The target was the P2X purinoreceptor 7 intracellular domain-containing protein from Clupeocephala.

Target sequence: MFFALVPVVWGEERVGNTTWCRCGGCPPMPTVSESICCQEAGLEHVLRGHSCITVECTFSILCREVDVLEVAMLSLKDVRAESLDLFRLTAYRQFTLWARGHLGKKNRIPIPACVVSAIRAVFPSPEYRGFEYAYIYDDF

Starting minibinder sequence: QRPDRPRPKSDEDFVQFARDVLDFFNEEGGTLLEYFNRNGYPGMSQDDAERLMLFALEVLDDAQ

The predicted pose of the binder on its target:
């Protein structure tokens, strides 16, 4: 298998499995765009030889600590966090700043599945498909 | 099934979208999906809602 020197467009074959994961930390994801591993995301400068960015200590401090995230939220129009949605959004924003150095349109690569999973482990999403629930949210 | 209303397209749209959602959090203590359901994006997944809002926050940060 030869990987191109240009960005690769991912296909639907990645949805619902982890065959594309090289870091060992990705769960199956429900969309193509979310099915991306940290090893594929141009994050070599923060990975620094680790297999997964989620085991890097700076990641945990910036993205998984309530006290740190509460301070980071002050940059969001003086918003005070009381919701898991806001904690997760702030953690994603902190990740992007730390790992990519920029916010905004310059960074089009989605947050890796392993990063999403590690953040959701601390700040659970209210919507999910799990073994304990036998129904699926969709347009149906 | 896709939402009936188009997603924000211009930088101004994204800035206003981000501000509206943040005001909703502050004023009503609501959730992303609650905001989206009330404002013309029914059936949007949590993942899609978070991605859209994160991008909107990035546009807001660039504008400031």
């Amino acid at each position: 298998m030869f990987f191109a020197l240009v960005p690769v467009v991912w296909g639907e074959e990645r949805v619902g499995n982890t065959t594309w994961c090289r870091c060992g930390g990705c769960p199956p994801m429900p969309t193509v765009s979310e099915s991306i591993c940290c090893q594929e995301a141009g994050l070599e400068h923060v990975l620094r030889g680790h297999s997964c960015i989620t085991v890097e200590c700076t990641f945990s401090i910036l993205c998984r600590e309530v006290d740190v995230l509460e301070v980071a939220m002050l940059s969001l129009k003086d918003v005070r966090a009381e919701s898991l949605d806001l904690f997760r959004l702030t953690a994603y924003r902190q990740f992007t700043l730390w790992a990519r150095g920029h916010l905004g349109k310059k960074n089009r690569i989605p947050i890796p599945a392993c990063v999403v999973s590690a953040i959701r482990a601390v700040f659970p999403s209210p919507e999910y498909r799990g073994f304990e629930y036998a129904y699926i949210y969709d347009d149906f | 099934q896709r939402p009936d209303r188009p997603r924000p397209k211009s930088d101004e749209d994204f800035v206003q979208f981000a501000r509206d959602v943040l005001d909703f959090f502050n004023e009503e203590g609501g959730t992303l999906l609650e905001y989206f359901n009330r404002n013309g994006y029914p059936g949007m997944s949590q993942d899609d809602a978070e991605r859209l809002m994160l991008f909107a926050l990035e546009v807001l940060d660039d504008a400031q």

Every structure and effect reported here was computationally predicted rather than measured.

The interface after Asn26→Tyr + Asp62→Leu was predicted to be far less stable than that of the starting design. Binder Asn26, in helix 1, had rested against target Val79, and binder Asp62, in helix 3, against target Gly104. The variant could not be placed reliably on the target, so its contacts did not reveal which substitution was responsible.

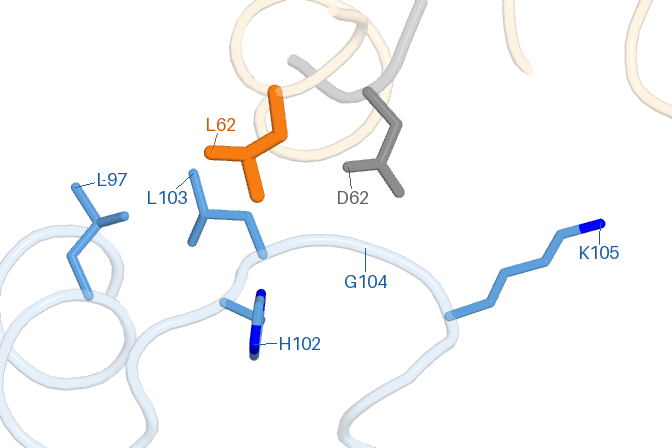
Asp62→Leu is overlaid on the earlier pose near target Leu103, Gly104 and Lys105, with the old side chain gray, the new one orange and target residues blue. Throughout, dashed lines are the polar contacts of just the one model drawn; the text counts only contacts that most of the models share.

The Glu50→Leu variant was expected to lose much of its affinity, and no dependable pose emerged. Although close to the like charge of target Asp85, Glu50 in binder helix 3 had formed salt bridges with target Arg88 and Arg120 and a hydrogen bond with Tyr92. Leucine can do neither, which probably explained the loss.

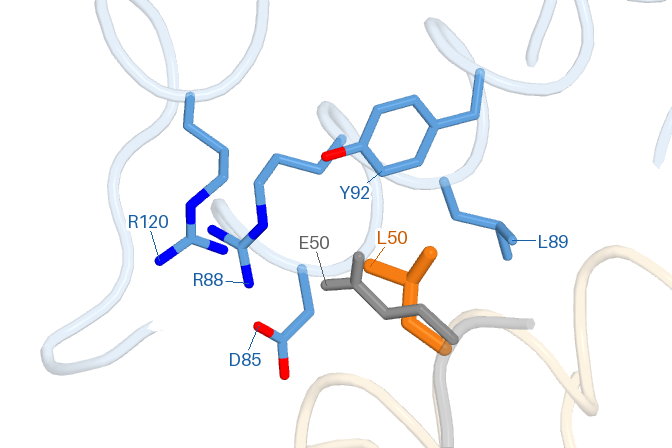
Glu50→Leu is shown with target Asp85, Arg88, Tyr92 and Arg120.

With Gln46→Ala, predicted binding came out stronger, and this variant became the best design so far. Gln46, in binder helix 3, had hydrogen-bonded to target Asp85, whereas alanine made no lasting contact. Losing a bond did not explain the gain, although an accompanying shift in pose may have contributed.

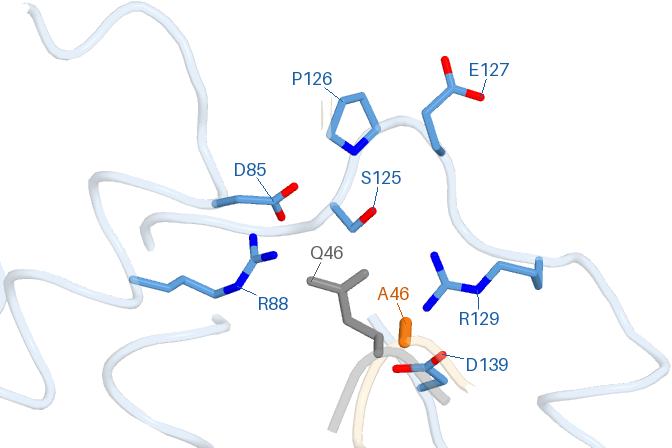
Gln46→Ala is shown with target Asp85, Arg88 and Glu127.

When Leu22→Lys + Arg51→Glu was introduced, the modelled complex was far weaker, with no reliable arrangement of the chains. Binder Leu22, in helix 1, had packed against target Leu76 and Lys77, and binder Arg51, in helix 3, had paired with target Glu34. Each substitution risked bringing like charges together, and either could have caused the loss.

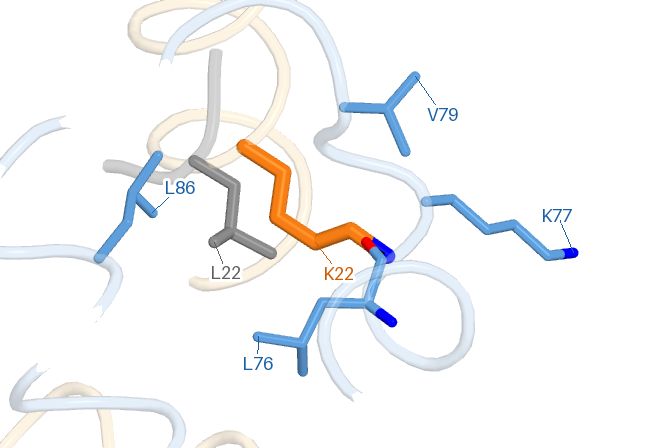
Leu22→Lys is shown with target Leu76, Lys77 and Val79.

After Phe55→Arg, the predicted interface was about as stable as before, and the substitution was not kept. Phe55, in binder helix 3, had lain against target Lys105 and Arg108. The pose shifted, and the new arginine sat near the like charge of Arg108 at no evident cost, suggesting that the aromatic ring was dispensable.

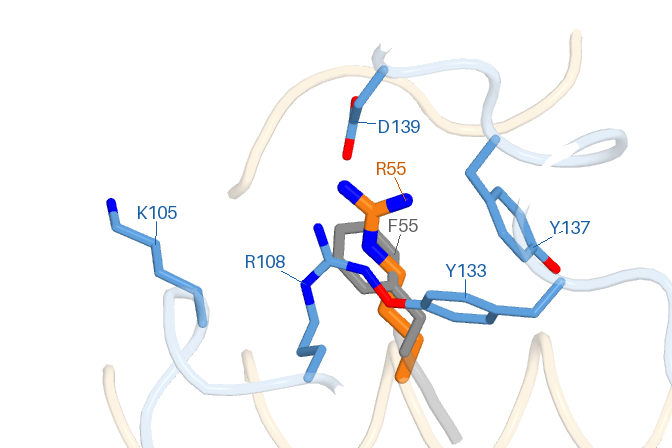
Phe55→Arg is shown with target Lys105 and Arg108.

The Leu33→Phe + Ser45→Arg variant was predicted to have far lower affinity than the best design so far. Neither binder Leu33, in helix 2, nor binder Ser45, in a loop, had touched the target consistently. The variant's placement was uncertain, and the contacts offered no explanation.

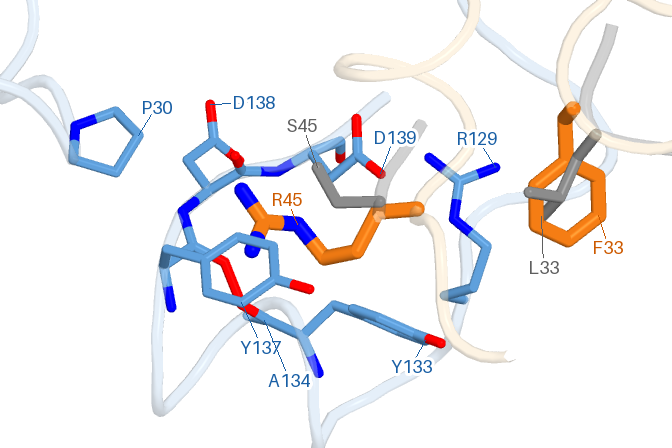
Ser45→Arg and Leu33→Phe are overlaid on the earlier pose near target Arg129, Tyr133 and Tyr137.

With Glu58→Phe, computed binding came out far weaker, and the binder found no convincing position. Glu58, in binder helix 3, had packed against target Gly104, between which and the binder a rigid ring may have fitted poorly. The negative charge lost near target Lys105 and Arg108 could also have mattered.

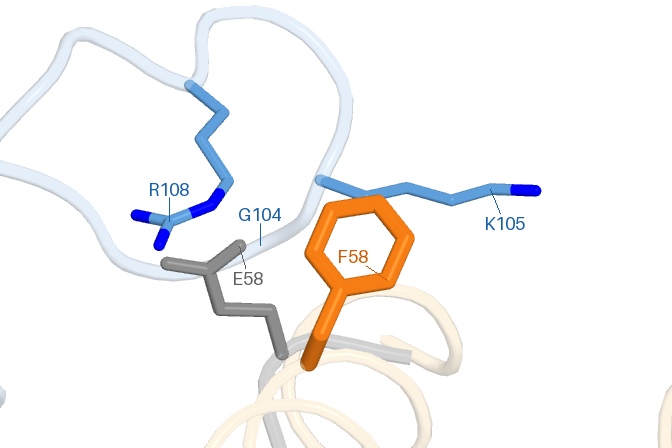
Glu58→Phe is overlaid on the earlier pose beside target Gly104, Lys105 and Arg108.

Introducing Leu32→Ile + Glu58→Met made the predicted complex far weaker and left its geometry unresolved. Leu32, in binder helix 2, had packed on target Asp85 and hydrogen-bonded to it through the backbone. Isoleucine branches closer to the backbone and might have disturbed this contact, while methionine removed the polar group beside target Gly104. The two effects could not be separated.

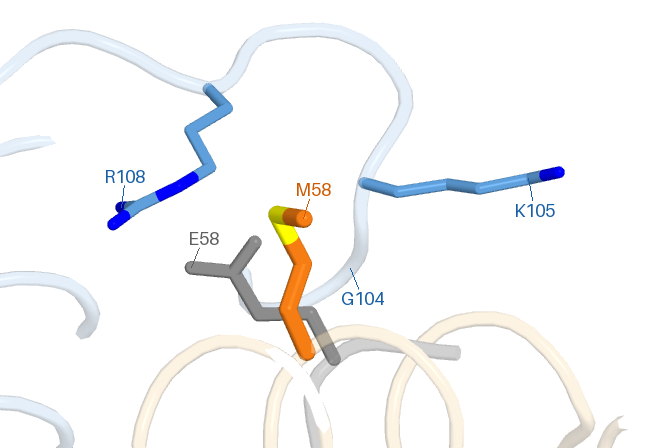
Glu58→Met is overlaid on the earlier pose beside target Gly104, Lys105 and Arg108.

The modelled interface after Glu58→Tyr was far less stable, again without a trustworthy pose. The contact between binder Glu58 and target Gly104 had no identifiable replacement. Tyrosine fared as phenylalanine had, suggesting that a hydroxyl was not enough to make a ring suitable here.

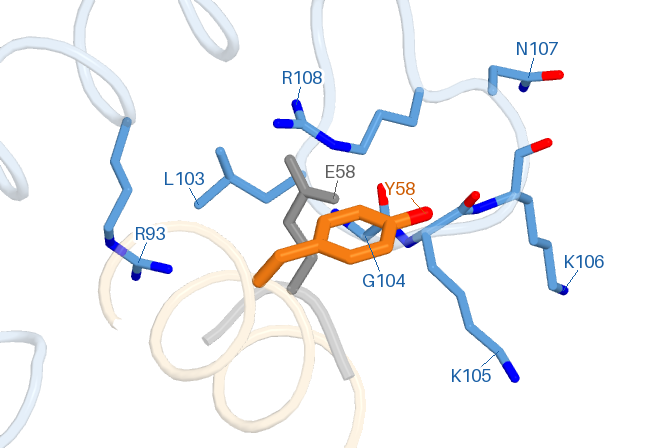
Glu58→Tyr is overlaid on the earlier pose near target Arg93, Gly104 and Arg108.

The Arg19→Asn + Glu58→Gln variant was expected to gain affinity and became the best design so far, retaining Ala46. In binder helix 1, Arg19 had only grazed target Lys77, whereas Asn19 hydrogen-bonded to it. Binder Gln58 exchanged the Gly104 contact for packing on target Thr96 and a hydrogen bond to the backbone of Ile109. As the pose shifted, binder Asp11 switched its salt bridge from target Lys105 to Arg108, and binder Asp61 gained packing on target Arg93 and Leu97. Binder Phe55 and Leu57 lost contact with target Lys105 and Arg93, respectively. Both neutral amides may have helped by providing hydrogen bonds, but neither was tested alone.

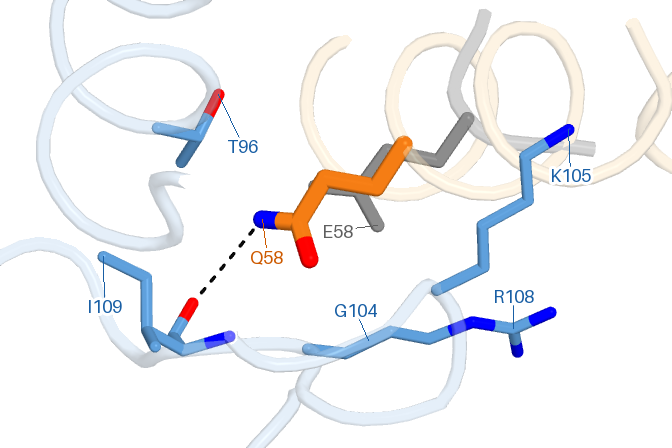
Glu58→Gln is shown with target Thr96, Gly104 and Ile109.

With Leu57→Tyr, predicted binding came out far weaker. Leu57, in binder helix 3, had packed on target Leu89. Tyrosine kept that contact and reached target Arg93, while the pose shifted and binder Leu32 also met Leu89. These additions did not explain the loss, though the larger ring may have displaced the helix from a better fit.

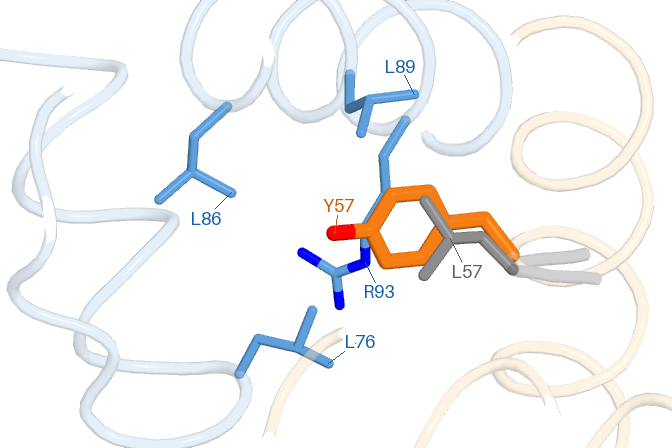
Leu57→Tyr is shown with target Leu76, Leu89 and Arg93.

When Lys9→Arg + Val59→Tyr was introduced, the computed complex was far weaker and had no well-defined pose. Lys9, in a binder loop, had made no persistent target contact, while Val59, in binder helix 3, had rested on target Arg108. Crowding by tyrosine was possible, but the pairing left the cause open.

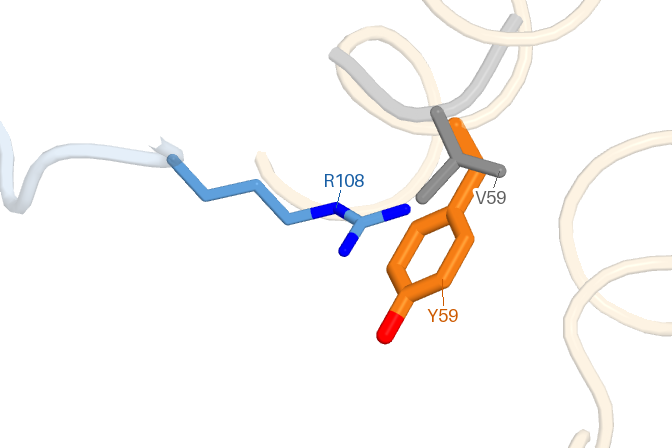
Val59→Tyr is shown with target Arg108.

The interface after Tyr41→Trp + Ala46→Gln was predicted to be more stable, and this became the best design so far, with Asn19 and Gln58 retained. Binder loop position 41 made no regular target contact with either ring. Unlike alanine, the restored Gln46 hydrogen-bonded to target Asp85 and packed on Tyr128. Binder Asn19 added packing on target Lys77, and binder Asn26 bonded to the backbone of target Arg80. Meanwhile, binder Asp11 lost its salt bridge to target Arg108, and binder Glu50 lost its bridge to Arg120 and its packing on Tyr92. Since removing Gln46 had helped earlier, either its value depended on the surrounding design or Trp41 contributed indirectly.

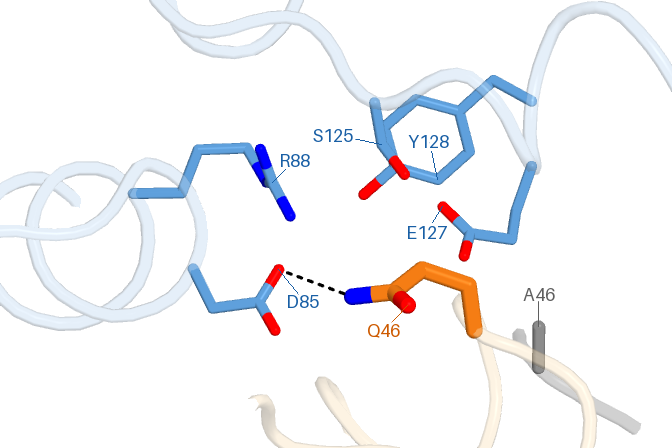
Ala46→Gln is shown with target Asp85, Arg88 and Tyr128.

The Leu22→Thr + Gln58→Phe variant was predicted to lose much of its affinity and could not be positioned with confidence. Binder Leu22 had packed on target Leu76, Lys77 and Val79, a patch that the smaller, more polar threonine would probably cover poorly. Binder Gln58 had only brushed target Thr96 and Arg108, but phenylalanine had already fared badly there, so both substitutions were suspect.

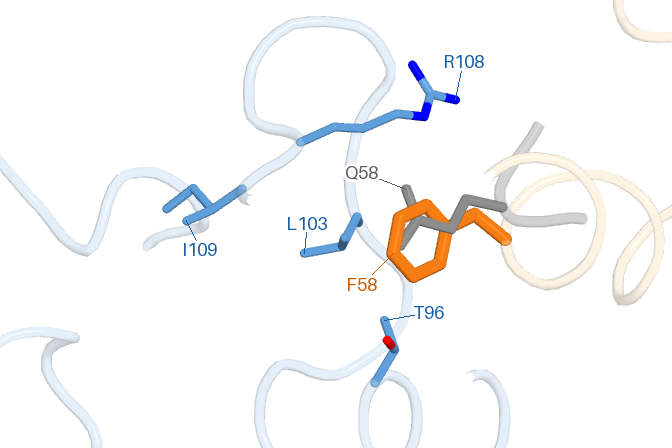
Gln58→Phe is overlaid on the earlier pose near target Thr96, Arg108 and Ile109.

With Asp11→Glu + Gln58→Phe, modelled binding came out weaker. In binder helix 1, Glu11 formed a salt bridge with target Lys105, where Asp11 had lacked a steady partner. Binder Phe58 replaced glutamine's glancing contacts with packing on target Arg93 and Thr96. Other packing appeared, including binder Phe14 on target Phe140, but binder Leu54 lost target Ile111 and binder Asp62 lost its bridge to target Arg108. The ring could thus be accommodated, perhaps at the expense of neighbouring contacts.

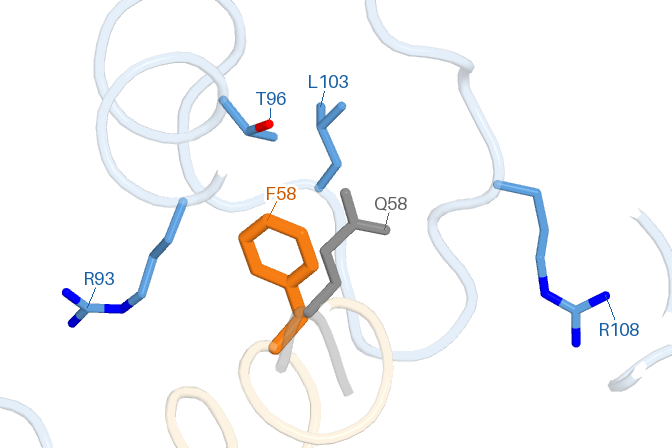
Gln58→Phe is shown with target Arg93, Thr96 and Arg108.

Introducing Arg51→His weakened the predicted complex. Binder Arg51 had formed a salt bridge with target Glu34, whereas the shorter, mostly neutral histidine packed on target Phe131 and Tyr137. Binder Arg7 and Asp47 gained hydrogen bonds to the backbone of target Tyr135 and Gly130, respectively, but these apparently did not compensate for the lost charge pair.

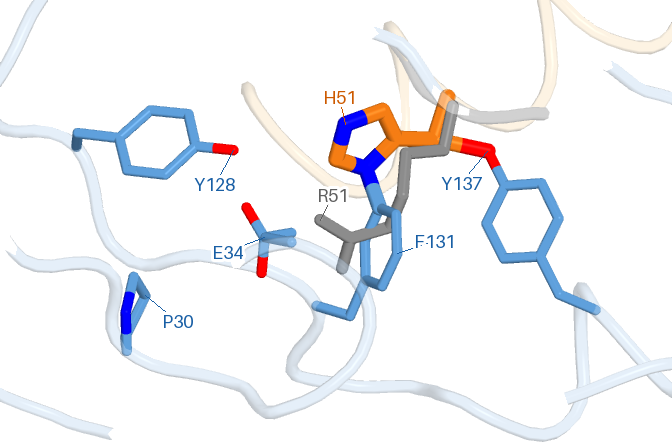
Arg51→His is shown with target Glu34, Phe131 and Tyr137.

The computed interface after Leu22→Val + Gln58→Glu was far less stable. Binder Val22 still touched target Lys77 and Val79 but no longer reached Leu76, and binder Glu58 made only marginal contacts, including with target Thr96 and Gly104. Binder Asn26 gained hydrogen bonds to the target backbone, and binder Leu54 met target Leu89. However, binder Phe25 lost its packing on target Asp85 and Leu89, as did binder Asn19 on target Lys77. The shorter valine may have loosened helix 1, although the return to glutamate could also have contributed.

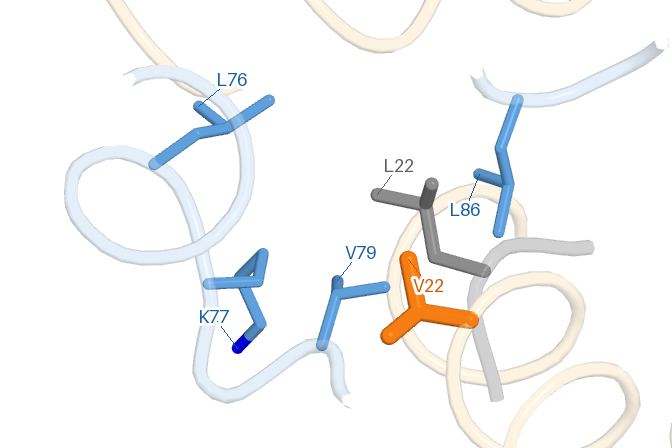
Leu22→Val is shown with target Leu76, Lys77 and Val79.

The best design overall carried Arg19→Asn + Tyr41→Trp + Glu58→Gln, with the original Gln46 restored. Its interface was modelled with confidence, and it was predicted to bind far more strongly than the starting design.

Final sequence: QRPDRPRPKSDEDFVQFANDVLDFFNEEGGTLLEYFNRNGWPGMSQDDAERLMLFALQVLDDAQ

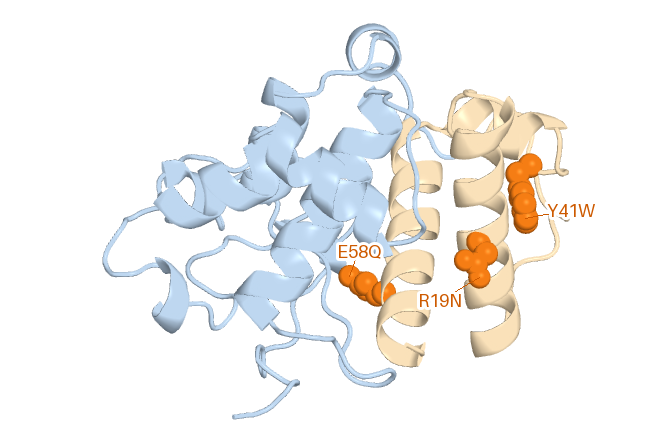
The whole final complex is shown with the target pale blue, the binder pale orange and the side chains that differ from the start as orange spheres.

Overall, the predictions favored a hydrophobic patch flanked by complementary polar groups. Binder Leu22, Phe25 and Met53 covered target Leu76, Val79, Leu86 and Leu89, while binder Leu54 packed on target Tyr92 and Ile111. Leucine was preferred to tyrosine at binder position 57, and also appeared preferable at 22, though its replacements there were never tested alone. The clearest charge preferences were glutamate at binder position 50, facing target Arg88 and Tyr92, and arginine at 51, facing target Glu34. Binder Asp23, Asp47, Asp61 and Asp62 added salt bridges to target Lys77, Arg120, Arg93 and Arg108, respectively, and binder Leu32 and Gln46 engaged target Asp85. Neutral amides at binder positions 19 and 58 were favored as a pair, while position 55 tolerated arginine and the preference at 46 remained unsettled. The predictions argued against removing the charges at 50 and 51 or placing aromatic rings at 57 and 58, even where the new side chain made additional contacts.